The target is a protein with a type-2 chitin-binding domain, from the bivalve group Neoheterodontei. Its site centers on the G33–V36 stretch, the charged D38 and E49, and a loop carrying I52. An 88-residue helical minibinder meets it mainly through helices 2 and 4.

Target sequence: MTFLAVFAAATLLSLAHGETNCAALPDGHYSIGCKVYDVCTNHVLTTVECPINKVYNNVTKQCDYQNHVAPPCGLVRDCTHKADGSYVDLTLNCTSYYTCSHHVYFGHNFCTPGTVFDETLGTCVWPVDAKPPCGTKTP

Starting binder: MEELLKELKEIAKKVKKEYEGKGLSKEEAREIAKKALLELFEKNDQKEVIKALREIRKAFPDDEIFYIIGSAFDVVVELEQAKRRRKQ

The predicted pose of the binder on its target:
Amino acid sequence: MTFLAVFAAATLLSLAHGETNCAALPDGHYSIGCKVYDVCTNHVLTTVECPINKVYNNVTKQCDYQNHVAPPCGLVRDCTHKADGSYVDLTLNCTSYYTCSHHVYFGHNFCTPGTVFDETLGTCVWPVDAKPPCGTKTP
Amino acid sequence: MEELLKELKEIAKKVKKEYEGKGLSKEEAREIAKKALLELFEKNDQKEVIKALREIRKAFPDDEIFYIIGSAFDVVVELEQAKRRRKQ
């Protein structure tokens, strides 16, 4: 029992360190990044690139649109504790926002270049018109 | 840094010429960009190339050619980091 747990942990640590050794792994799909993943087929490694408009979804083990993929590669955000409305995405430096309705994620949208999302105004504005932290507007 | 920005803009001109002139798919254009970016990584410090590309993406955030180049960059970085890990 103890050896099986240690072996599984060692295998997971090898994947966390970004090494895919197909000789020692079951055939399948393995994450290495957001645009690239590895496939072991008959214990032989092939590296696969996602289409230009998609990223690797580690849950479904295939490339998918960013609006369907959880962080860090995707744009899904957590709405479970959010009232209805649109919220700035601080992880993208305020250049996008996501929409929650009834605590459910409904999508992620990008601002026009050079603008940032202001939650009070509910729209993208120039940084001089947005309140901190996303902009420089004084109260 | 100015030299890297000029080189990235030259890569963008090359990719645009091939993409629009030959009716390439975005993935085919990305392959052209990947080859050019690999040459930049061979000649320059990786951190400086990353910094230069981030600056261009801020200046041209909706440009389709720089979107293709940005996607090629992400792929190249991931592939190069994977190669380094496998060799260790």
């Amino acid at each position: 029992m103890t050896f099986l747990a240690v072996f599984a942990a060692a295998t997971l640590l090898s994947l966390a360190h970004g090494e895919t050794n197909c000789a020692a792994l079951p055939d399948g799909h393995y994450s290495i990044g957001c645009k690239v993943y590895d496939v072991c087929t008959n214990h032989v490694l092939t590296t696969v690139e996602c289409p230009i408009n998609k990223v690797y979804n580690n849950v479904t083990k295939q490339c998918d649109y960013q609006n369907h993929v959880a962080p860090p590669c995707g744009l899904v955000r957590d709405c479970t504790h959010k009232a209805d409305g649109s919220y700035v995405d601080l992880t993208l430096n305020c250049t996008s926002y996501y929409t929650c309705s009834h605590h459910v994620y409904f999508g992620h949208n990008f601002c026009t270049p050079g603008t940032v999302f202001d939650e009070t105004l509910g729209t993208c504005v120039w940084p001089v018109d947005a309140k901190p932290p996303c902009g420089t507007k004084t109260p | 840094m100015e030299e890297l920005l000029k080189e990235l803009k030259e890569i963008a001109k090359k990719v645009k010429k091939e993409y629009e002139g030959k009716g390439l798919s975005k993935e085919e254009a990305r392959e052209i960009a990947k080859k050019a970016l690999l040459e930049l990584f061979e000649k320059n410090d990786q951190k400086e190339v990353i910094k230069a590309l981030r600056e261009i993406r801020k200046a041209f955030p909706d440009d389709e050619i720089f979107y293709i180049i940005g996607s090629a960059f992400d792929v190249v970085v991931e592939l190069e980091q994977a190669k380094r890990r496998r060799k260790q």

All structures and binding changes here are computed, and none is confirmed by measurement. Each round mutates the working design, the best binder so far.

## Round 1: E78I, R85Q

Should E78I and R85Q be adopted, the target is predicted to be held far more weakly. On helix 4, E78 hydrogen-bonds to the backbone of target C34, K35 and V36, while R85 rests against target G18. The variant finds no reliable pose. Isoleucine's side chain cannot accept hydrogen bonds, a likely cause, though R85Q may contribute.

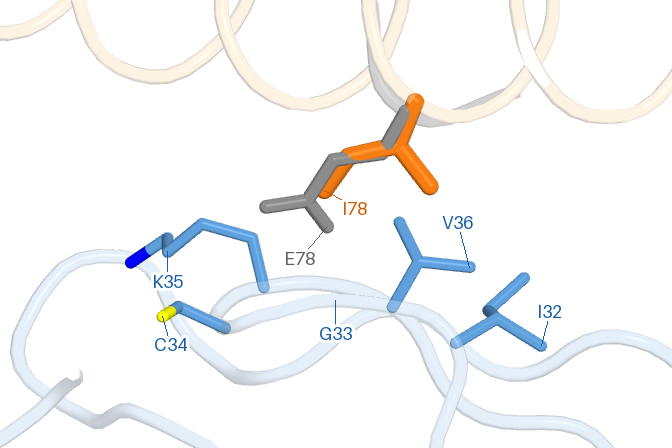
E78I overlaid on the earlier pose beside target I32–V36, with the old side chain gray, the new orange and the target blue. Dashes in these pictures mark polar contacts in a single prediction; a bond that most other predictions lack is treated as absent in the text.

## Round 2: E31D

A quick computational pass on E31D suggests it hurts binding. E31, on helix 2, sits near the like-charged target E49. The shorter aspartate makes no lasting contact, the binder shifts, and its R85 leaves target G18. Easing a repulsion ought to help, so the contacts don't explain this result.

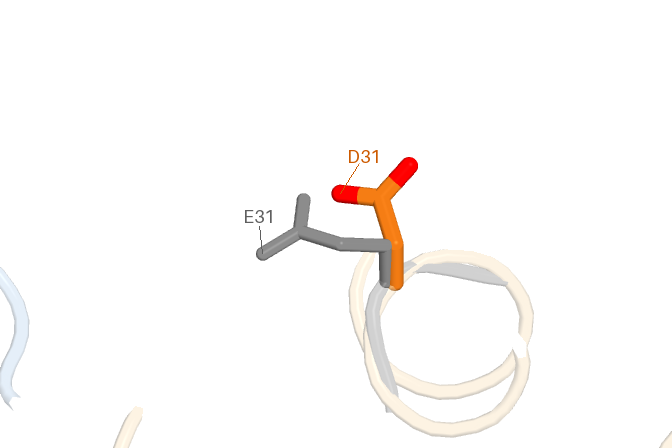
E31D with the old binder overlaid on the new pose, and no target residue close enough to draw.

## Round 3: E31K, D74N

For binding the target, E31K with D74N presumably makes the binder inferior to the working design. K31 finds no steady partner. On helix 4, D74 only grazes target K35, whereas N74 hydrogen-bonds to target N109 and the F106 backbone. However, the binder moves and its I68 loses target I52, which may outweigh the new bonds.

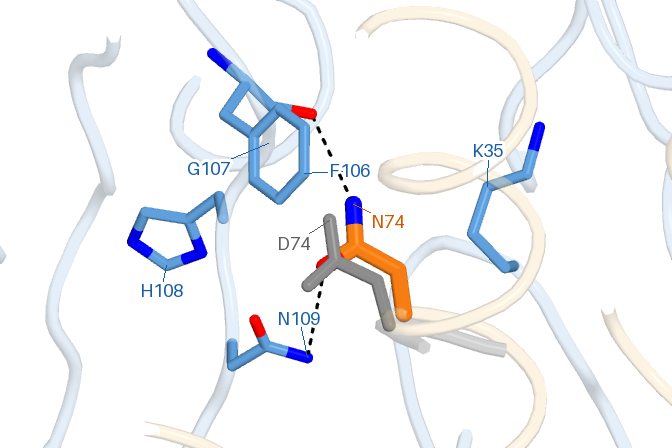
D74N near target K35 and F106–N109, with the old binder overlaid on the new pose.

## Round 4: I68L, A82E

Following I68L and A82E, the modelled complex shows severely impaired binding. Both lie on helix 4, where I68 packs against target I52 and A82 brushes target I32. No convincing pose remains. Leucine may fit less well, or glutamate may be too large and charged for its greasy neighbor.

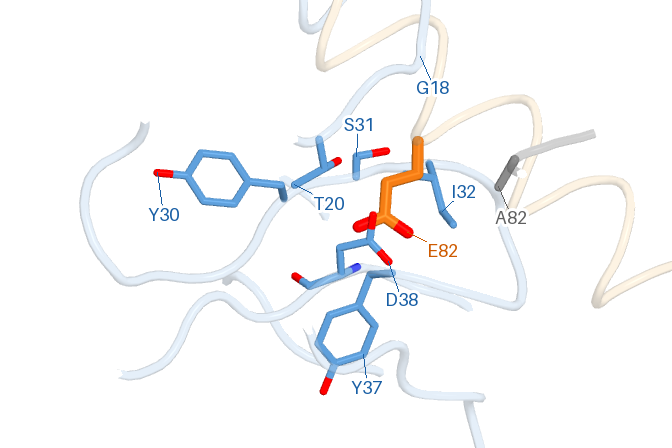
A82E overlaid on the earlier pose, near target S31, I32 and D38.

## Round 5: V75F, L79V

The predicted effect of V75F and L79V on binding is strongly detrimental. These helix 4 residues both cover target V36, with V75 also touching target E49. Enlarging one and shrinking the other leaves no dependable pose, suggesting that shape matters here as well as hydrophobicity.

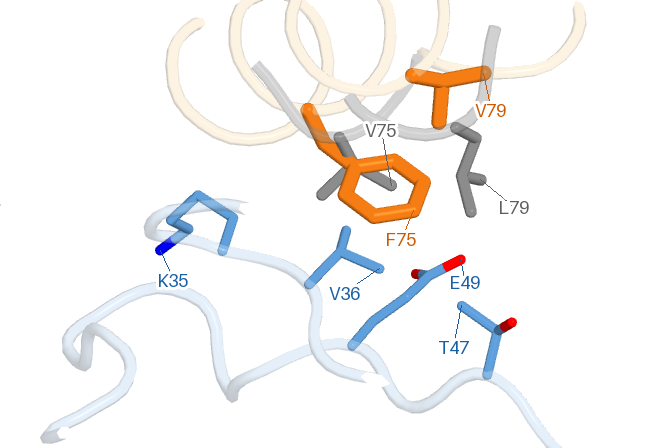
V75F and L79V overlaid on the earlier pose, beside target K35, V36, T47 and E49.

## Round 6: E78R, R85E, R86E

Carrying E78R, R85E and R86E, the modelled complex appears far less stable than with the working design. It has no clear pose. Arginine at 78 cannot accept the backbone hydrogen bonds that glutamate does. Farther along helix 4, R86E turns a salt bridge with target D38 into a potential repulsion, and R85E reverses the charge beside target G18.

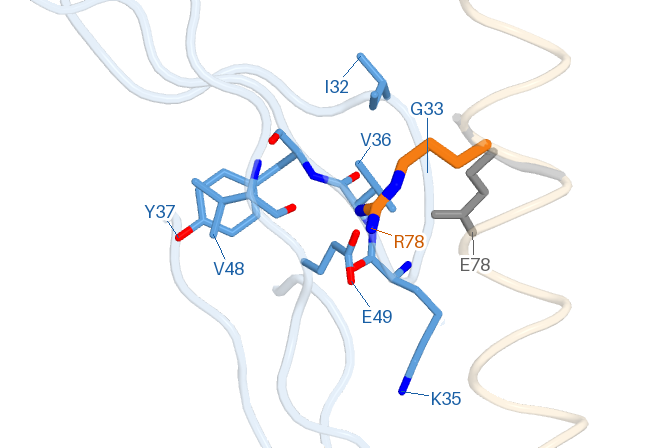
E78R overlaid on the earlier pose, near target G33, K35, V36 and E49.

## Round 7: K26V, P61A, E78V

With K26V, P61A and E78V adopted, we expect a much weaker hold on the target. K26, on helix 2, leans on target I52, and the loop residue P61 just reaches target P113. Again no pose is trustworthy. Losing the carboxylate at 78 is the recurring suspect, although it is never tested alone.

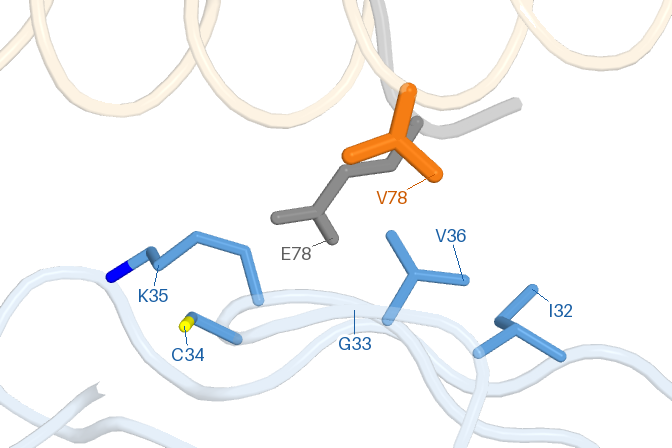
E78V overlaid on the earlier pose, beside target I32–V36.

## Round 8: S71D

On a quick pass, S71D is predicted to help binding. Serine on helix 4 simply packs against target I52. Aspartate keeps that contact and adds a salt bridge to target K35, the likeliest source of the gain. As the binder resettles, its R30 replaces K26 against I52, and its Y67 hydrogen-bonds to target N53. S71D joins the working design.

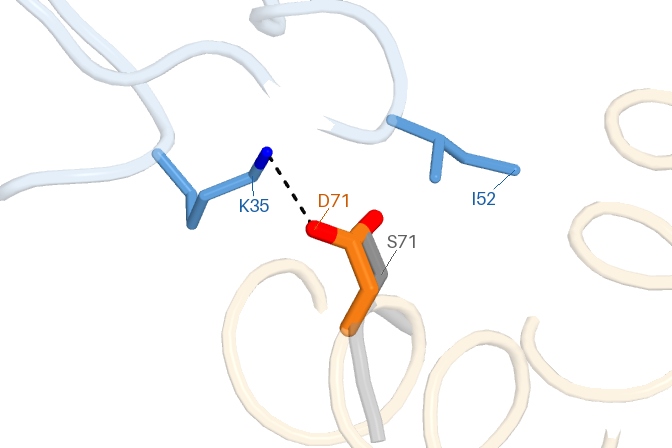
S71D beside target K35 and I52.

## Round 9: K34H

As a partner for the target, the K34H binder is presumably inferior to the working design. Lysine on helix 2 forms a salt bridge with target E49, while histidine offers only a hydrogen bond. Being shorter and mostly uncharged, it probably complements the glutamate less well. K34 stays.

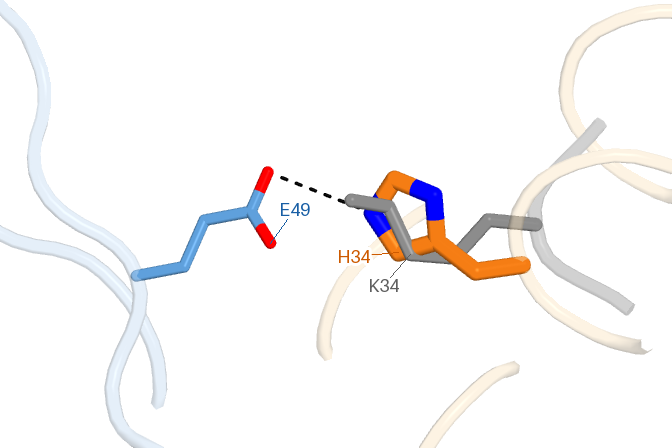
K34H beside target E49.

## Round 10: E27Q, D71Y, E78Q

After E27Q, D71Y and E78Q, predicted binding is badly impaired. No credible pose emerges. E27, on helix 2, only skims target P51 and I52, so the other changes look more serious. Tyrosine at 71 cannot form the salt bridge to target K35, and glutamine at 78 keeps the size but loses the charge that suits backbone NH groups.

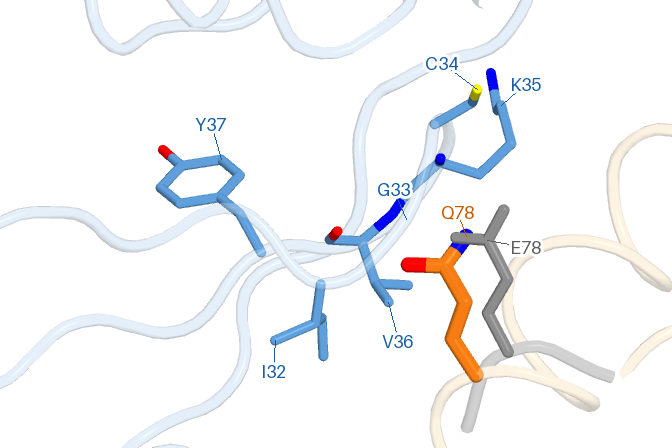
E78Q overlaid on the earlier pose, beside target I32–Y37.

## Round 11: K26R, E78D, R86K

The computed effect of K26R, E78D and R86K on binding is unfavorable. R26 gains packing on target I52 and a hydrogen bond to target N53, and D78 preserves the backbone bonds to target C34–V36. But K86 touches only target G18, giving up arginine's hold on target D38, L45 and T47. That seems the likeliest cost.

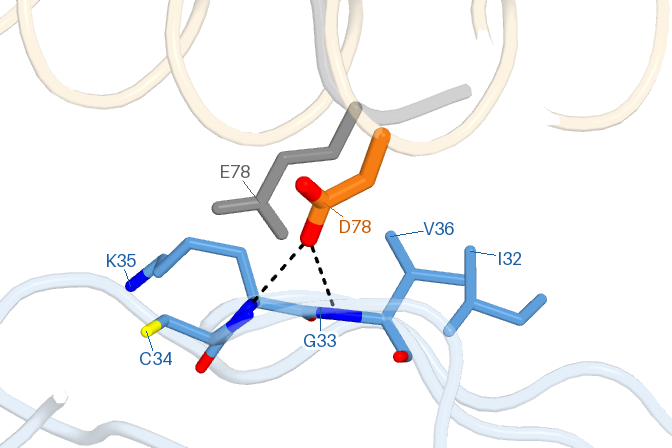
E78D beside target I32–V36, with the old binder overlaid on the new pose.

## Round 12: R30E

With R30E, the modelled complex appears about as stable as with the working design. R30, on helix 2, bonds to the target's C50 backbone and packs on its I52, but sits near the positive target K35. Glutamate removes that repulsion and nearly all contact too. The effects may cancel, and R30 stays.

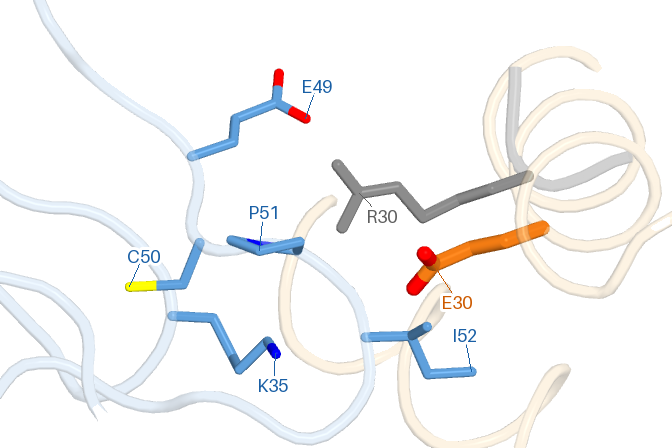
R30E near target K35 and E49–I52.

## Round 13: K26E, R54G, E78D

Should K26E, R54G and E78D be adopted, the target is expected to be held more tightly. E26 packs against target I52, which the lysine only grazes. On helix 3, R54 has no steady partner, but G54 bonds through its backbone to target S101, perhaps because removing the side chain allows a closer approach. D78 keeps the backbone bonds to target C34–V36 and adds one to target N109. Credit cannot be divided, and all three carry forward.

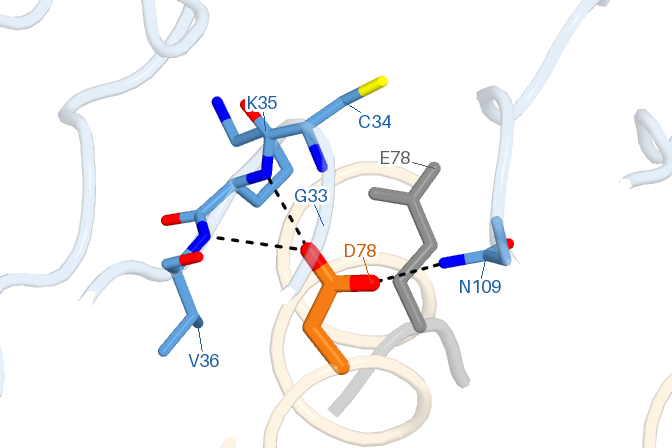
E78D beside target G33–V36 and N109, with the old binder overlaid on the new pose.

## Round 14: L53Y, D74L, V75T

A quick pass on L53Y, D74L and V75T predicts that they hurt binding. On helix 3, tyrosine only brushes target F106, much as leucine does. D74 now packs on target K35 and G107 and bonds to N109, whereas L74 hardly reaches the target. The more polar T75 keeps target E49 but loses K35. Looser packing around K35 may be responsible.

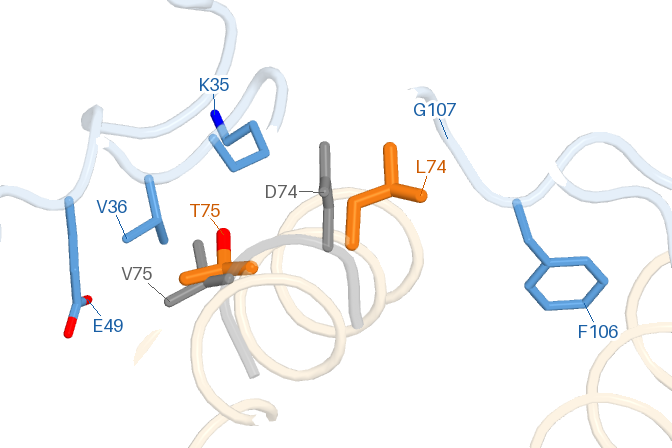
D74L and V75T near target K35, V36, E49, F106 and G107, with the old binder overlaid on the new pose.

## Round 15: R30Y, L53A, R86E

In terms of binding, R30Y, L53A and R86E presumably leave the binder far inferior to the working design. Y30 packs on target I52 but loses the bond to the C50 backbone, and A53 makes no steady contact. E86 forfeits the salt bridge to target D38 and only grazes target E19. An acid in this acidic neighborhood is a plausible culprit.

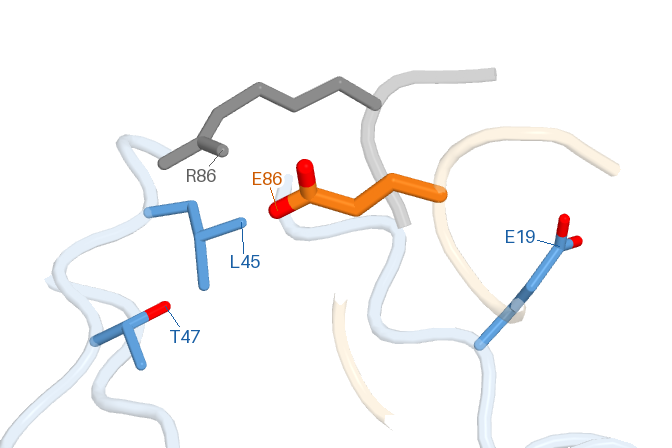
R86E near target E19, L45 and T47, with the old binder overlaid on the new pose.

## Round 16: Y67H, D74L

Following Y67H and D74L, the complex shows improved predicted binding. On helix 4, Y67 by now only skims target V104, while H67 hydrogen-bonds to target N53, as the binder's E26 and D71 now also do. L74 trades the bond to target N109 for packing on K35 and F106. The same leucine makes little contact in round 14, so its fit seems to depend on its neighbors. Both mutations are kept.

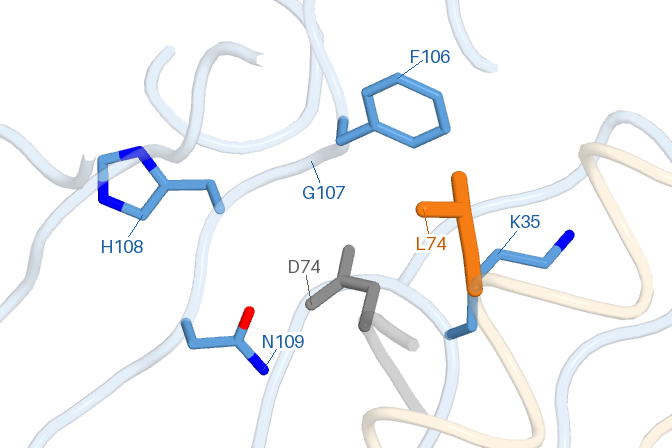
D74L beside target K35 and F106–N109.

## Round 17: F73E, R86L

The effect of F73E and R86L on binding is predicted to be detrimental. F73, on helix 4, packs against target F106, a hydrophobic contact that glutamate abandons. L86 settles on target G18 and E19, unable to make arginine's bonds to D38 and T47. Either loss could explain the decline, and the working design stands.

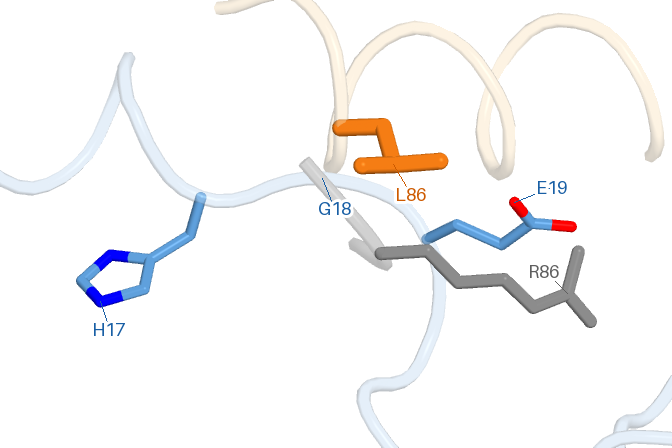
R86L near target H17, G18 and E19, with the old binder overlaid on the new pose.

## What this target wants

The best design comes from round 16 and carries K26E, R54G, Y67H, S71D, D74L and E78D. It is predicted to bind far better than the start, with a confidently modelled interface.

Final binder: MEELLKELKEIAKKVKKEYEGKGLSEEEAREIAKKALLELFEKNDQKEVIKALGEIRKAFPDDEIFHIIGDAFLVVVDLEQAKRRRKQ

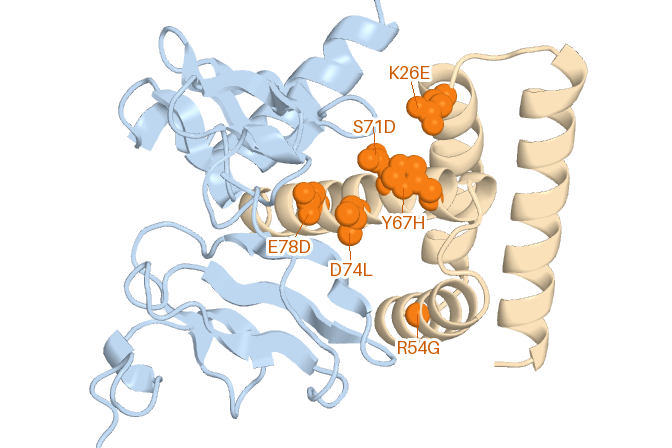
The final complex, with the target pale blue, the binder pale orange and side chains that differ from the start as orange spheres.

The predictions favor a carboxylate at binder position 78, facing the target's C34–V36 backbone. Aspartate and glutamate both fit, while every variant with something else there loses its pose, always alongside other mutations. They also favor matched charges: aspartate at 71 for target K35 and lysine at 34 for target E49, each tested alone. Arginine at 86, paired with target D38, is never replaced successfully.

Around these anchors, the favored design keeps hydrophobic side chains: I68 on target I52, V75 and L79 beside target K35, V36 and E49, and L53, F73 and L74 on target F106. Polar E26 and H67 engage target N53.

The models argue against removing the acid at 78, putting one at 86, or resizing the pair at 75 and 79. They also caution against fixing every apparent repulsion, since replacing R30 brings no predicted gain and shortening E31 brings a loss.